Designing a minibinder against a DUF3598 domain protein

The target was a DUF3598 domain-containing protein from Candidatus Sysuiplasma superficiale, possibly just one domain of it. Its binding site was a surface of beta strands bearing hydrophobic and aromatic side chains, with charged residues along the strands and neighbouring loops.

Target sequence: MTHDSIKVFQRLCFLEGEWTGKFNTSDPRTRYTDILRCSVDDGRIHCSSAIHLNGEELGRRNFEIWQEEGRVNGVWEIDGNRTPLYVCEYEEERDEFLFNLADSPTSLDYRTIRRIDMMNFITMEQIPKEGTSAVETLQVEYHRTL

Starting binder, 68 residues: MKKTLSAEEIVAIIKKIFKNPKDPDDYEEFVRISGLVIAPFAALGNQEKADELKKEFSKLRKEYKKKL

Predicted structure:
């Protein structure tokens, strides 16, 4: 079933370019942002992220998305530390790409990319707190720059 | 070339923003923002830095709570 994964990957190629993201904060004293640059090269999407708080760079993270053997895969990295493998499912009605852990697809640890239009998308990362049923949600709203 | 900030440097940035919390809402926003700063490191597998941040923010949280 390689046709569906190829089409899903092609849809994700909208990410190519430069974006500014705003994290879900409400306090005017905090401007928590991401400067995201994505490139597409021969079946892979490479994204580099520079996370800032009030103009100060806190850290960098990367993610890579690629199609292989009928699947769309994702891996994230921060400070040289990589996540386990995620596998993408696409939901057409919402134009949303859902990344679940390959080895634990029912985990509360999942990521989404939801395309709003050519200039806007939203990411969400849901991170389970160990030893509880609670989750932390990291949501970023990206706008294409330039 | 600029390198990734240490946990202490990151906490110093937050401390400048929340120098003197004035009320419980200020304190709650500090707690929320500290969690949002920790989250990318924990979610992306840098547990050492996430733990260092949790430790430093815990100290600062206790200090701030005394001032309320």
């Amino acid at each position: 079933m390689t046709h569906d994964s190829i089409k899903v990957f092609q849809r994700l190629c909208f990410l190519e370019g430069e974006w500014t993201g705003k994290f879900n904060t409400s306090d005017p004293r905090t401007r928590y942002t991401d400067i995201l640059r994505c490139s597409v090269d021969d079946g892979r999407i490479h994204c580099s992220s520079a996370i800032h708080l009030n103009g100060e760079e806190l850290g960098r993270r990367n993610f890579e998305i690629w199609q292989e053997e009928g699947r769309v895969n994702g891996v994230w990295e921060i400070d040289g530390n990589r996540t386990p493998l995620y596998v993408c499912e696409y939901e057409e009605e919402r134009d949303e790409f859902l990344f679940n852990l390959a080895d634990s697809p029912t985990s509360l640890d999942y990521r989404t990319i939801r395309r709003i239009d050519m200039m806007n998308f939203i990411t969400m990362e849901q991170i389970p707190k160990e030893g509880t049923s609670a989750v932390e949600t990291l949501q970023v709203e990206y706008h294409r720059t330039l | 070339m600029k390198k990734t900030l240490s946990a202490e440097e990151i906490v110093a940035i937050i401390k400048k923003i929340f120098k003197n919390p004035k009320d419980p809402d200020d304190y709650e926003e500090f707690v929320r923002i500290s969690g949002l700063v920790i989250a990318p490191f924990a979610a992306l597998g840098n547990q050492e830095k996430a733990d260092e941040l949790k430790k430093e923010f815990s100290k600062l949280r206790k200090e701030y709570k005394k001032k309320l």

All structures here were computed, and every change in binding reflects a model's prediction, not a measurement.

The binder began with its first helix against target Leu53 and Leu58, and its second running from target Asp27 past Tyr32 to Ile127. Each trial altered the working design, the best one so far. Swapped residues always belong to the binder, and the partners they touch to the target.

Trial 1 made the swap E29K in the second helix, where Glu29 lay against the similarly charged target Asp27. Carrying E29K, the binder was predicted to bind better, and it became the working design. Lys29 sat near target Arg29, so one like-charge pairing replaced another, while binder Leu36 gained contact with target Thr25. Separating the two acids may have helped, though the contacts do not settle it.

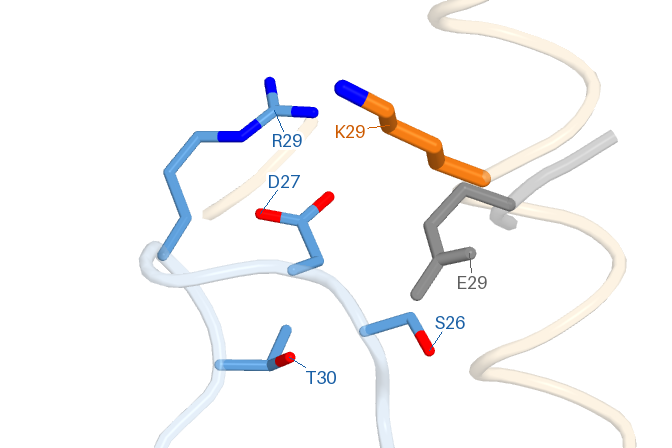
E29K beside target Asp27 and Arg29, with the old side chain gray, the new one orange and target residues blue. Dashes in these pictures mark polar contacts in a single prediction; the discussion ignores those that don't recur across predictions.

Trial 2 combined K2F/L5F/P40L/G45A. Lys2 had no lasting partner, loop residue Leu5 rested on target Leu58, Pro40 in the second helix met Ile51 and Leu138, and Gly45 grazed Asn81. Predicted affinity declined, and the swaps were dropped. The variant could not be placed reliably on the target, leaving no contacts to explain the loss.

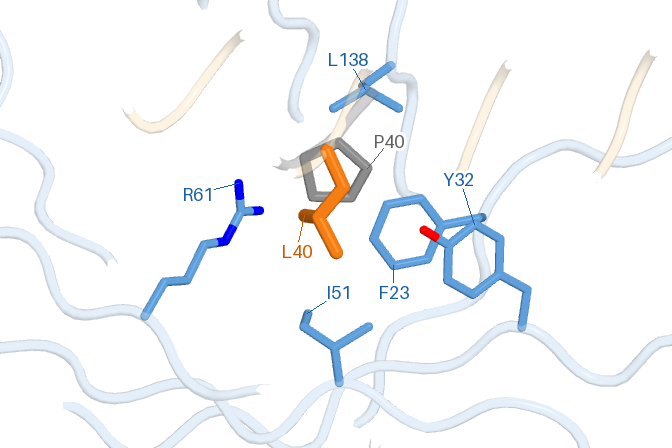
P40L with target Phe23, Tyr32, Ile51 and Leu138.

Trial 3 tried A43I in the second helix. Ala43 touched target Ile127, and its backbone hydrogen-bonded to Arg111. The swap appeared to help modelled binding greatly, and was kept. Ile43 reached target Glu125, Ile127, Glu136, Thr137 and Leu138, while binder Ile33 and Val37 settled against target Tyr32. The larger, branched side chain probably filled space that alanine had left empty, outweighing the loss of that hydrogen bond and of binder Lys49's salt bridge to target Asp79.

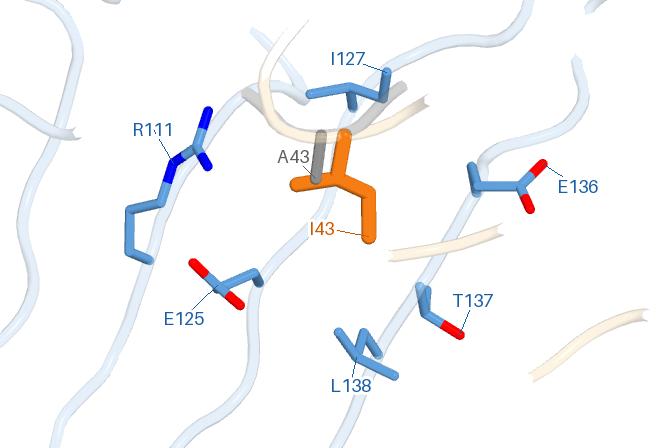
A43I among target Arg111, Glu125, Ile127, Glu136 and Leu138.

Trial 4 made F18L/L44F/K49R. Phe18, just after the first helix, leaned on target Arg29; Leu44, in the second, met Arg61, Trp76 and Ile78; and Lys49, in the third, brushed Leu58. For this variant, the interface was predicted to bind far worse, and the working design stood. No trustworthy bound arrangement emerged. A rigid ring might have crowded position 44, but none of the swaps was tested alone.

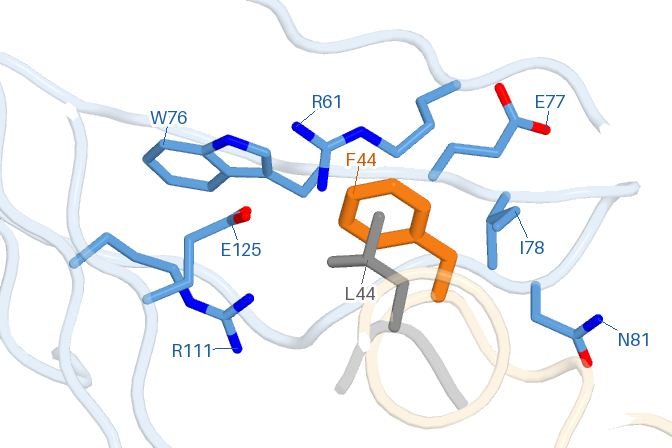
L44F, laid onto the earlier design's pose, with target Arg61, Trp76 and Ile78.

Trial 5 changed the loops flanking the first helix with T4S/L5K/F18Y. Thr4 had no regular partner by now, Leu5 only skimmed target Glu56, Glu57 and Leu58, and Phe18 lay against Arg29. Predicted engagement of the target strengthened, and all three were carried forward. Ser4 hydrogen-bonded to target Asp79. Lys5 formed a salt bridge with Glu56 and a backbone-to-backbone hydrogen bond with Leu58. Tyr18 kept a ring against Arg29, added Thr30 and hydrogen-bonded to Asp27. Each swap plausibly suited these acidic edges, though their shares of the gain are unknown.

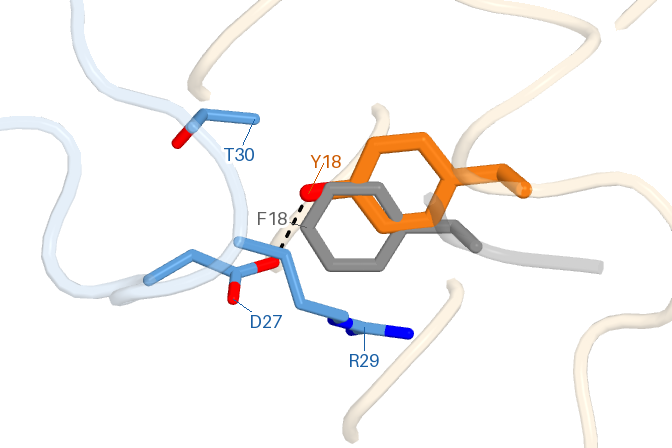
F18Y with target Asp27, Arg29 and Thr30.

Trial 6 introduced A39K/P40I/A42R/K49L. Ala39 touched target Leu138, Pro40 met Ile51 and Leu138, Ala42 grazed Ile127, and Lys49 had regained its salt bridge to Asp79. The variant was predicted to associate more readily and became the working design. Lys39 lay along target Glu136 and hydrogen-bonded to the backbone of Thr137, Ile40 nestled against Phe23, Tyr32 and Leu138, and Arg42 covered Ile127 while pairing with Glu136. Leu49 had no lasting partner, and binder Lys5 lost its salt bridge. Together, positive charge near Glu136 and hydrophobic bulk against the aromatic rings probably outweighed those losses; replacing proline may also have steadied the helix.

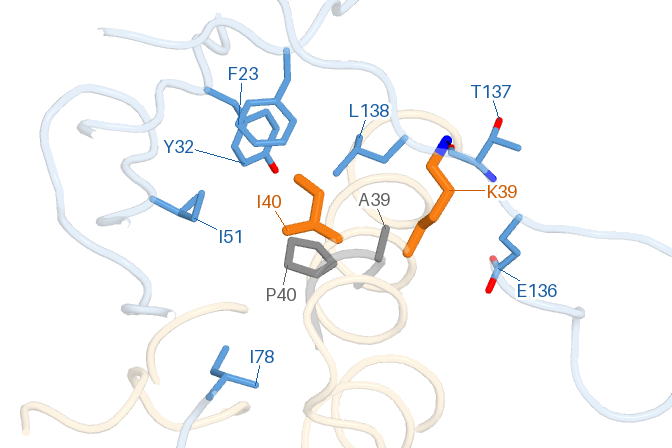
P40I and A39K with target Phe23, Tyr32, Glu136, Thr137 and Leu138.

Trial 7 tested I13L/F41V/L44F/N46L. Ile13, in the first helix, touched target Leu53 and Glu56; Phe41 spanned Leu58 and Ile78; Leu44 met Ile51, Arg61 and Ile78; and loop residue Asn46 touched Ile78 and hydrogen-bonded to Asp79. With these swaps, the binder was expected to bind far worse, so they were discarded. Leu13 lost Leu53, Val41 made no lasting contact, and Phe44 lost Ile78. Leu46 could not supply asparagine's hydrogen bond, and binder Ser4 also let go of Asp79. The damage may have been cumulative.

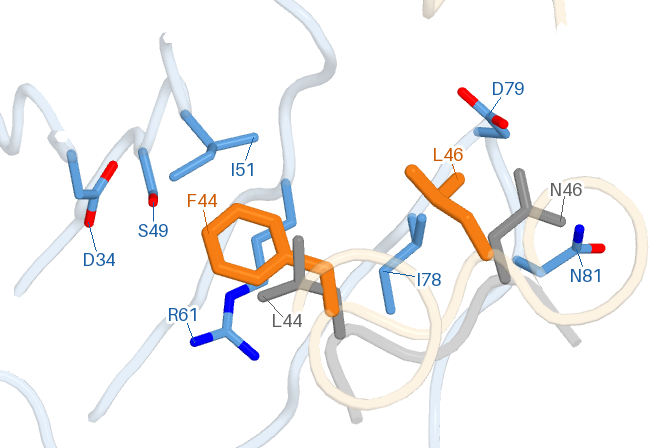
L44F and N46L with target Ile51, Arg61, Ile78 and Asp79.

Trial 8 made Q47K in the third helix, where Gln47 had no consistent target contact. Predicted affinity was essentially unchanged, and the swap was not kept. Lys47 only brushed target Glu130, probably too loosely for the opposite charges to matter.

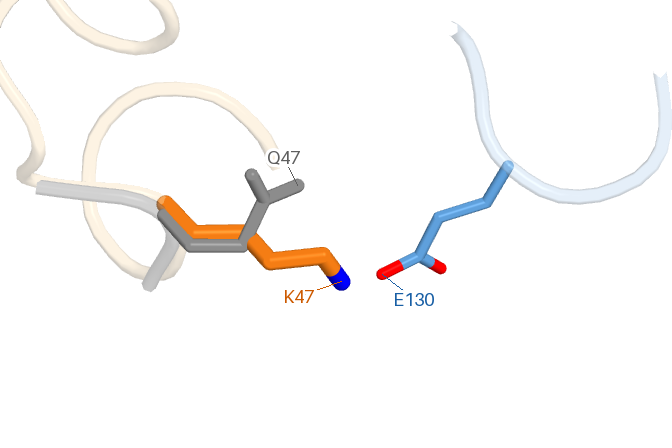
Q47K with target Glu130.

Trial 9 combined I10M/I13D/I33Y/I40L across the first two helices. Ile10 grazed target Leu58, Ile13 met Leu53 and Glu56, Ile33 lay on Thr25, Asp27 and Thr30, and Ile40 on Phe23, Tyr32 and Leu138. The set appeared to hurt modelled binding badly and was dropped. Its position on the target was too uncertain to read contacts from. An aspartate near Glu56 or a bulky ring at 33 could have been responsible, but both are guesses.

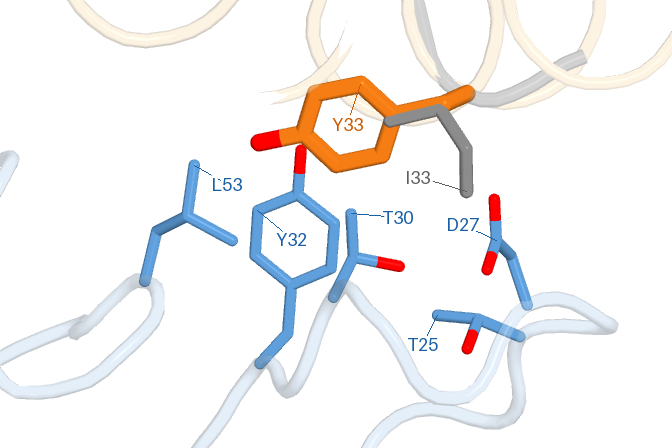
I33Y, laid onto the earlier design's pose, with target Thr25, Asp27, Thr30 and Tyr32.

Trial 10 made A12K/V37T/L44M/Q47K. Ala12 and Gln47 lacked regular partners, Val37 touched target Tyr32, and Leu44 met Ile51, Arg61 and Ile78. This variant's interface was predicted to bind better, and it became the working design. Thr37, similar in shape to valine but bearing a hydroxyl, hydrogen-bonded to target Tyr32, and flexible Met44 kept all of leucine's partners. Lys12 made no lasting contact, and Lys47 again just grazed Glu130. Since Q47K alone had been neutral, positions 37 and 44 are the likelier contributors, though neither was isolated.

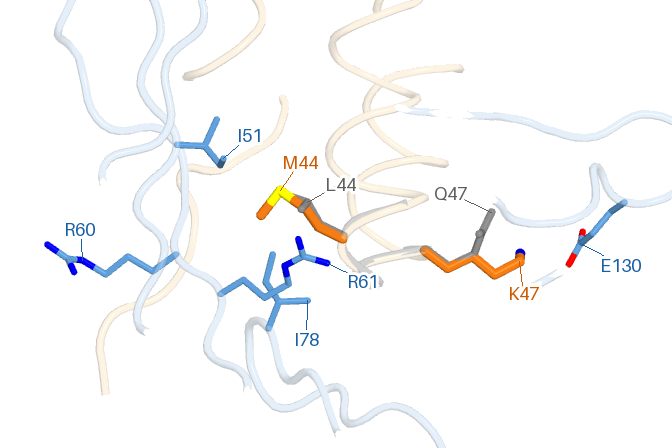
L44M and Q47K with target Ile51, Arg61, Ile78 and Glu130.

Trial 11 tried K2R near the binder's N terminus. Lys2 now formed a salt bridge with target Glu57 while lying against the like-charged Arg60. Computed engagement stayed about the same, and lysine remained. Arg2 lost the salt bridge and only skimmed Arg60 and Asp79, suggesting that this position's mix of attraction and repulsion contributed little.

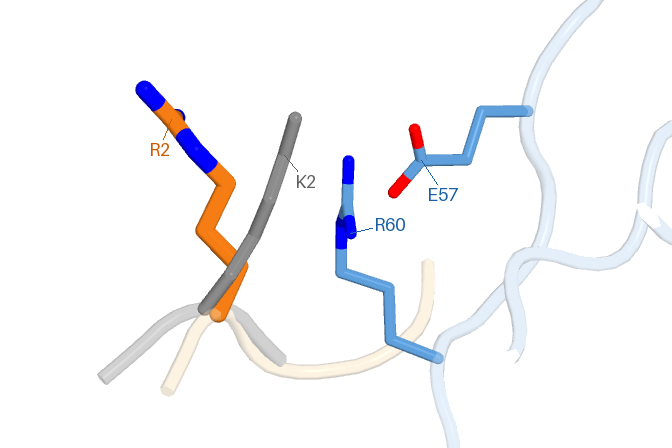
K2R with target Glu57 and Arg60.

Trial 12 introduced K3A/I13F/Y18A/F41A. Lys3 grazed target Asp79, Ile13 met Leu53 and Glu56, Tyr18 hydrogen-bonded to Asp27 and lay against Arg29 and Thr30, and Phe41 spanned Leu58 and Ile78. The variant was predicted to associate much less readily and was set aside. Phe13 shifted to Leu53 and Asn54, Ala3 and Ala18 had no lasting partners, and Ala41 scarcely reached Leu58. Binder Asp26 also lost its salt bridge to target Arg29. Removing two well-seated aromatic rings at once is the likeliest explanation.

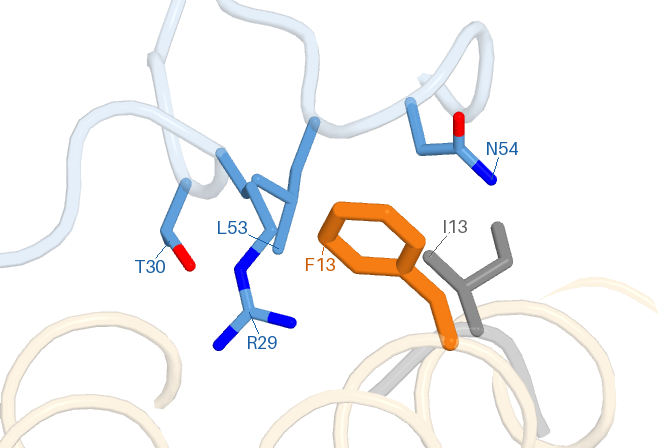
I13F, with the old binder laid onto the new pose, beside target Leu53 and Asn54.

Trial 13 made I13T alone, again where isoleucine touched target Leu53 and Glu56. Carrying it, the binder was predicted to bind much like the working design, which stayed in place. Thr13 gave up Leu53 but hydrogen-bonded to Glu56. The trade was apparently even, as might suit a position between a hydrophobic residue and an acid.

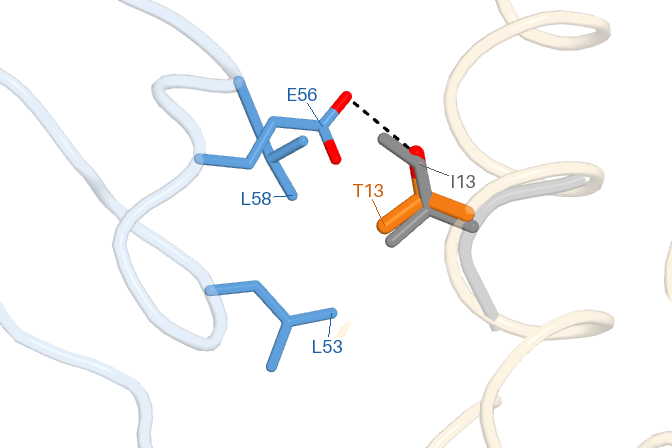
I13T with target Leu53, Glu56 and Leu58.

Trial 14 combined K5E/I17E/L36Y/I40L. Lys5 once more paired with target Glu56, besides its backbone bond to Leu58. Ile17, in the first helix, touched Arg29, Thr30 and Leu53; Leu36 rested on Tyr32; and Ile40 met Phe23, Tyr32 and Leu138. Predicted affinity fell steeply, and nothing was kept. Glu5 touched only Gly59, Glu17 exchanged its packing for a hydrogen bond to Asn54, and binder Ser4 lost target Asp79. Tyr36 added Phe23 and Thr25, while Leu40 kept isoleucine's partners. The new acids are the main suspects, one placed by an acidic strand and the other replacing hydrophobic contact.

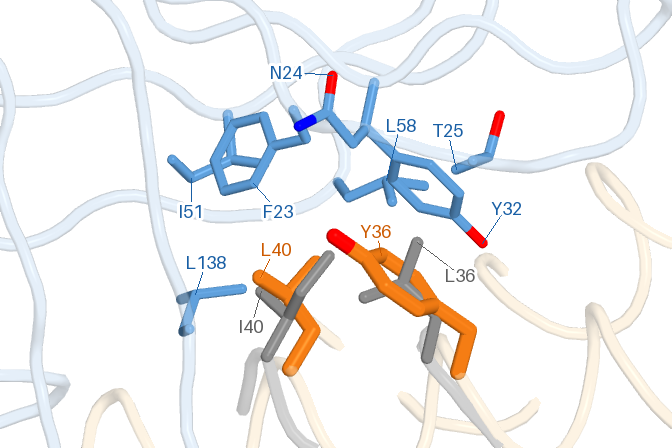
I40L and L36Y with target Phe23, Thr25, Tyr32 and Leu138.

Trial 15 tried K5Y alone, replacing the lysine that held target Glu56 and Leu58. The swap appeared to hurt modelled binding and was dropped. Tyr5 still touched both and hydrogen-bonded to Glu56, but the salt bridge and backbone bond were gone, as were binder Ser4's bonds to target Asp79. A neutral ring seemed to anchor this loop less well than a long, positive side chain.

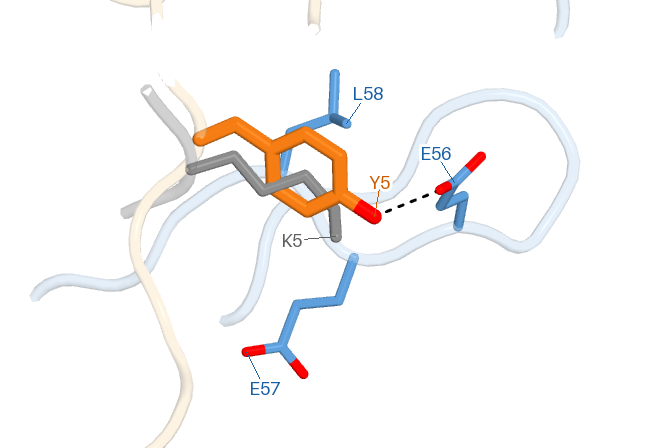
K5Y with target Glu56, Glu57 and Leu58.

Trial 16 made K5R at the same lysine beside target Glu56 and Leu58. For this variant, the interface was predicted to bind no differently, and Lys5 stayed. Arg5 preserved the salt bridge and backbone bond and added a hydrogen bond to the backbone of Glu57. Set beside the tyrosine result, this suggests that charge and reach mattered more than which basic residue supplied them.

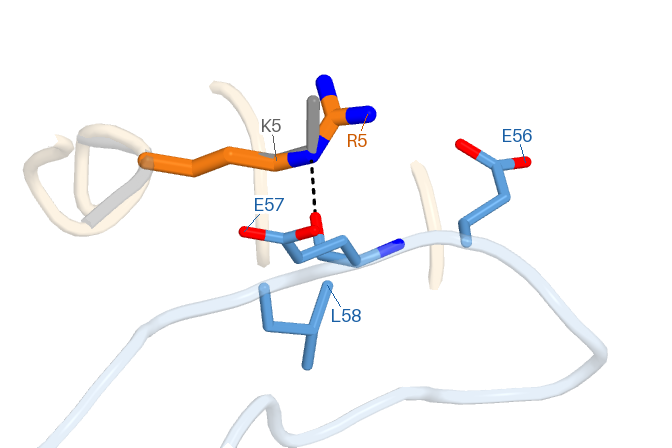
K5R with target Glu56, Glu57 and Leu58.

Trial 17 isolated I40L, where Ile40 lay against target Phe23, Tyr32 and Leu138. Predicted engagement was about unchanged, and isoleucine was retained. Leu40 lost Leu138 but kept both aromatic partners, apparently enough here. The losses in trials 9 and 14 therefore probably came from the accompanying swaps.

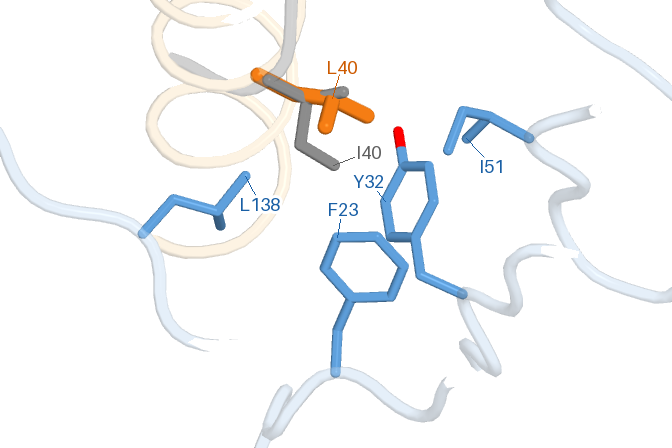
I40L with target Phe23, Tyr32, Ile51 and Leu138.

The best design overall came from trial 10 and carried T4S/L5K/A12K/F18Y/E29K/V37T/A39K/P40I/A42R/A43I/L44M/Q47K/K49L. It was predicted to bind far better than the starting binder, with a confidently modelled interface.

Final sequence: MKKSKSAEEIVKIIKKIYKNPKDPDDYEKFVRISGLTIKIFRIMGNKELADELKKEFSKLRKEYKKKL

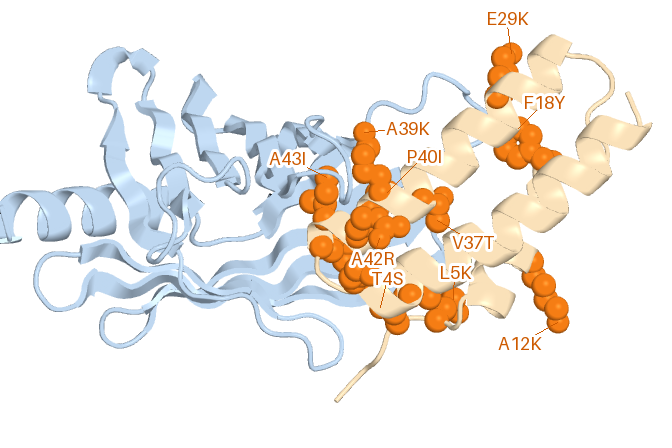
The whole final complex, with the target pale blue, the binder pale orange and side chains that differ from the start as orange spheres.

Against this target, the predictions favor a hydrophobic face on the binder's second helix. The clearest case is isoleucine at 43, filling the space by target Ile127 and Leu138. Position 40 takes isoleucine or leucine against target Phe23 and Tyr32, while phenylalanine at 41 and methionine or leucine at 44 cover target Ile78 and its surroundings. On the first helix, Ile17 covers target Leu53, and position 13 accepts isoleucine or threonine.

Around that core, the predictions favor polar groups matched to the target, especially lysine or arginine at binder position 5 for target Glu56. With evidence only from combined swaps, they also favor basic residues at 39 and 42 near target Glu136, tyrosine at 18 for Asp27, threonine at 37 for Tyr32, and serine at 4 and asparagine at 46 for Asp79. Binder positions 2 and 47 seemed to matter little. Glutamate at 29 and tyrosine at 5 are best avoided. So, less certainly, are acids at 5, 13 or 17, phenylalanine at 44, and smaller side chains at 18 or 41, which appeared only in combinations predicted to bind far worse.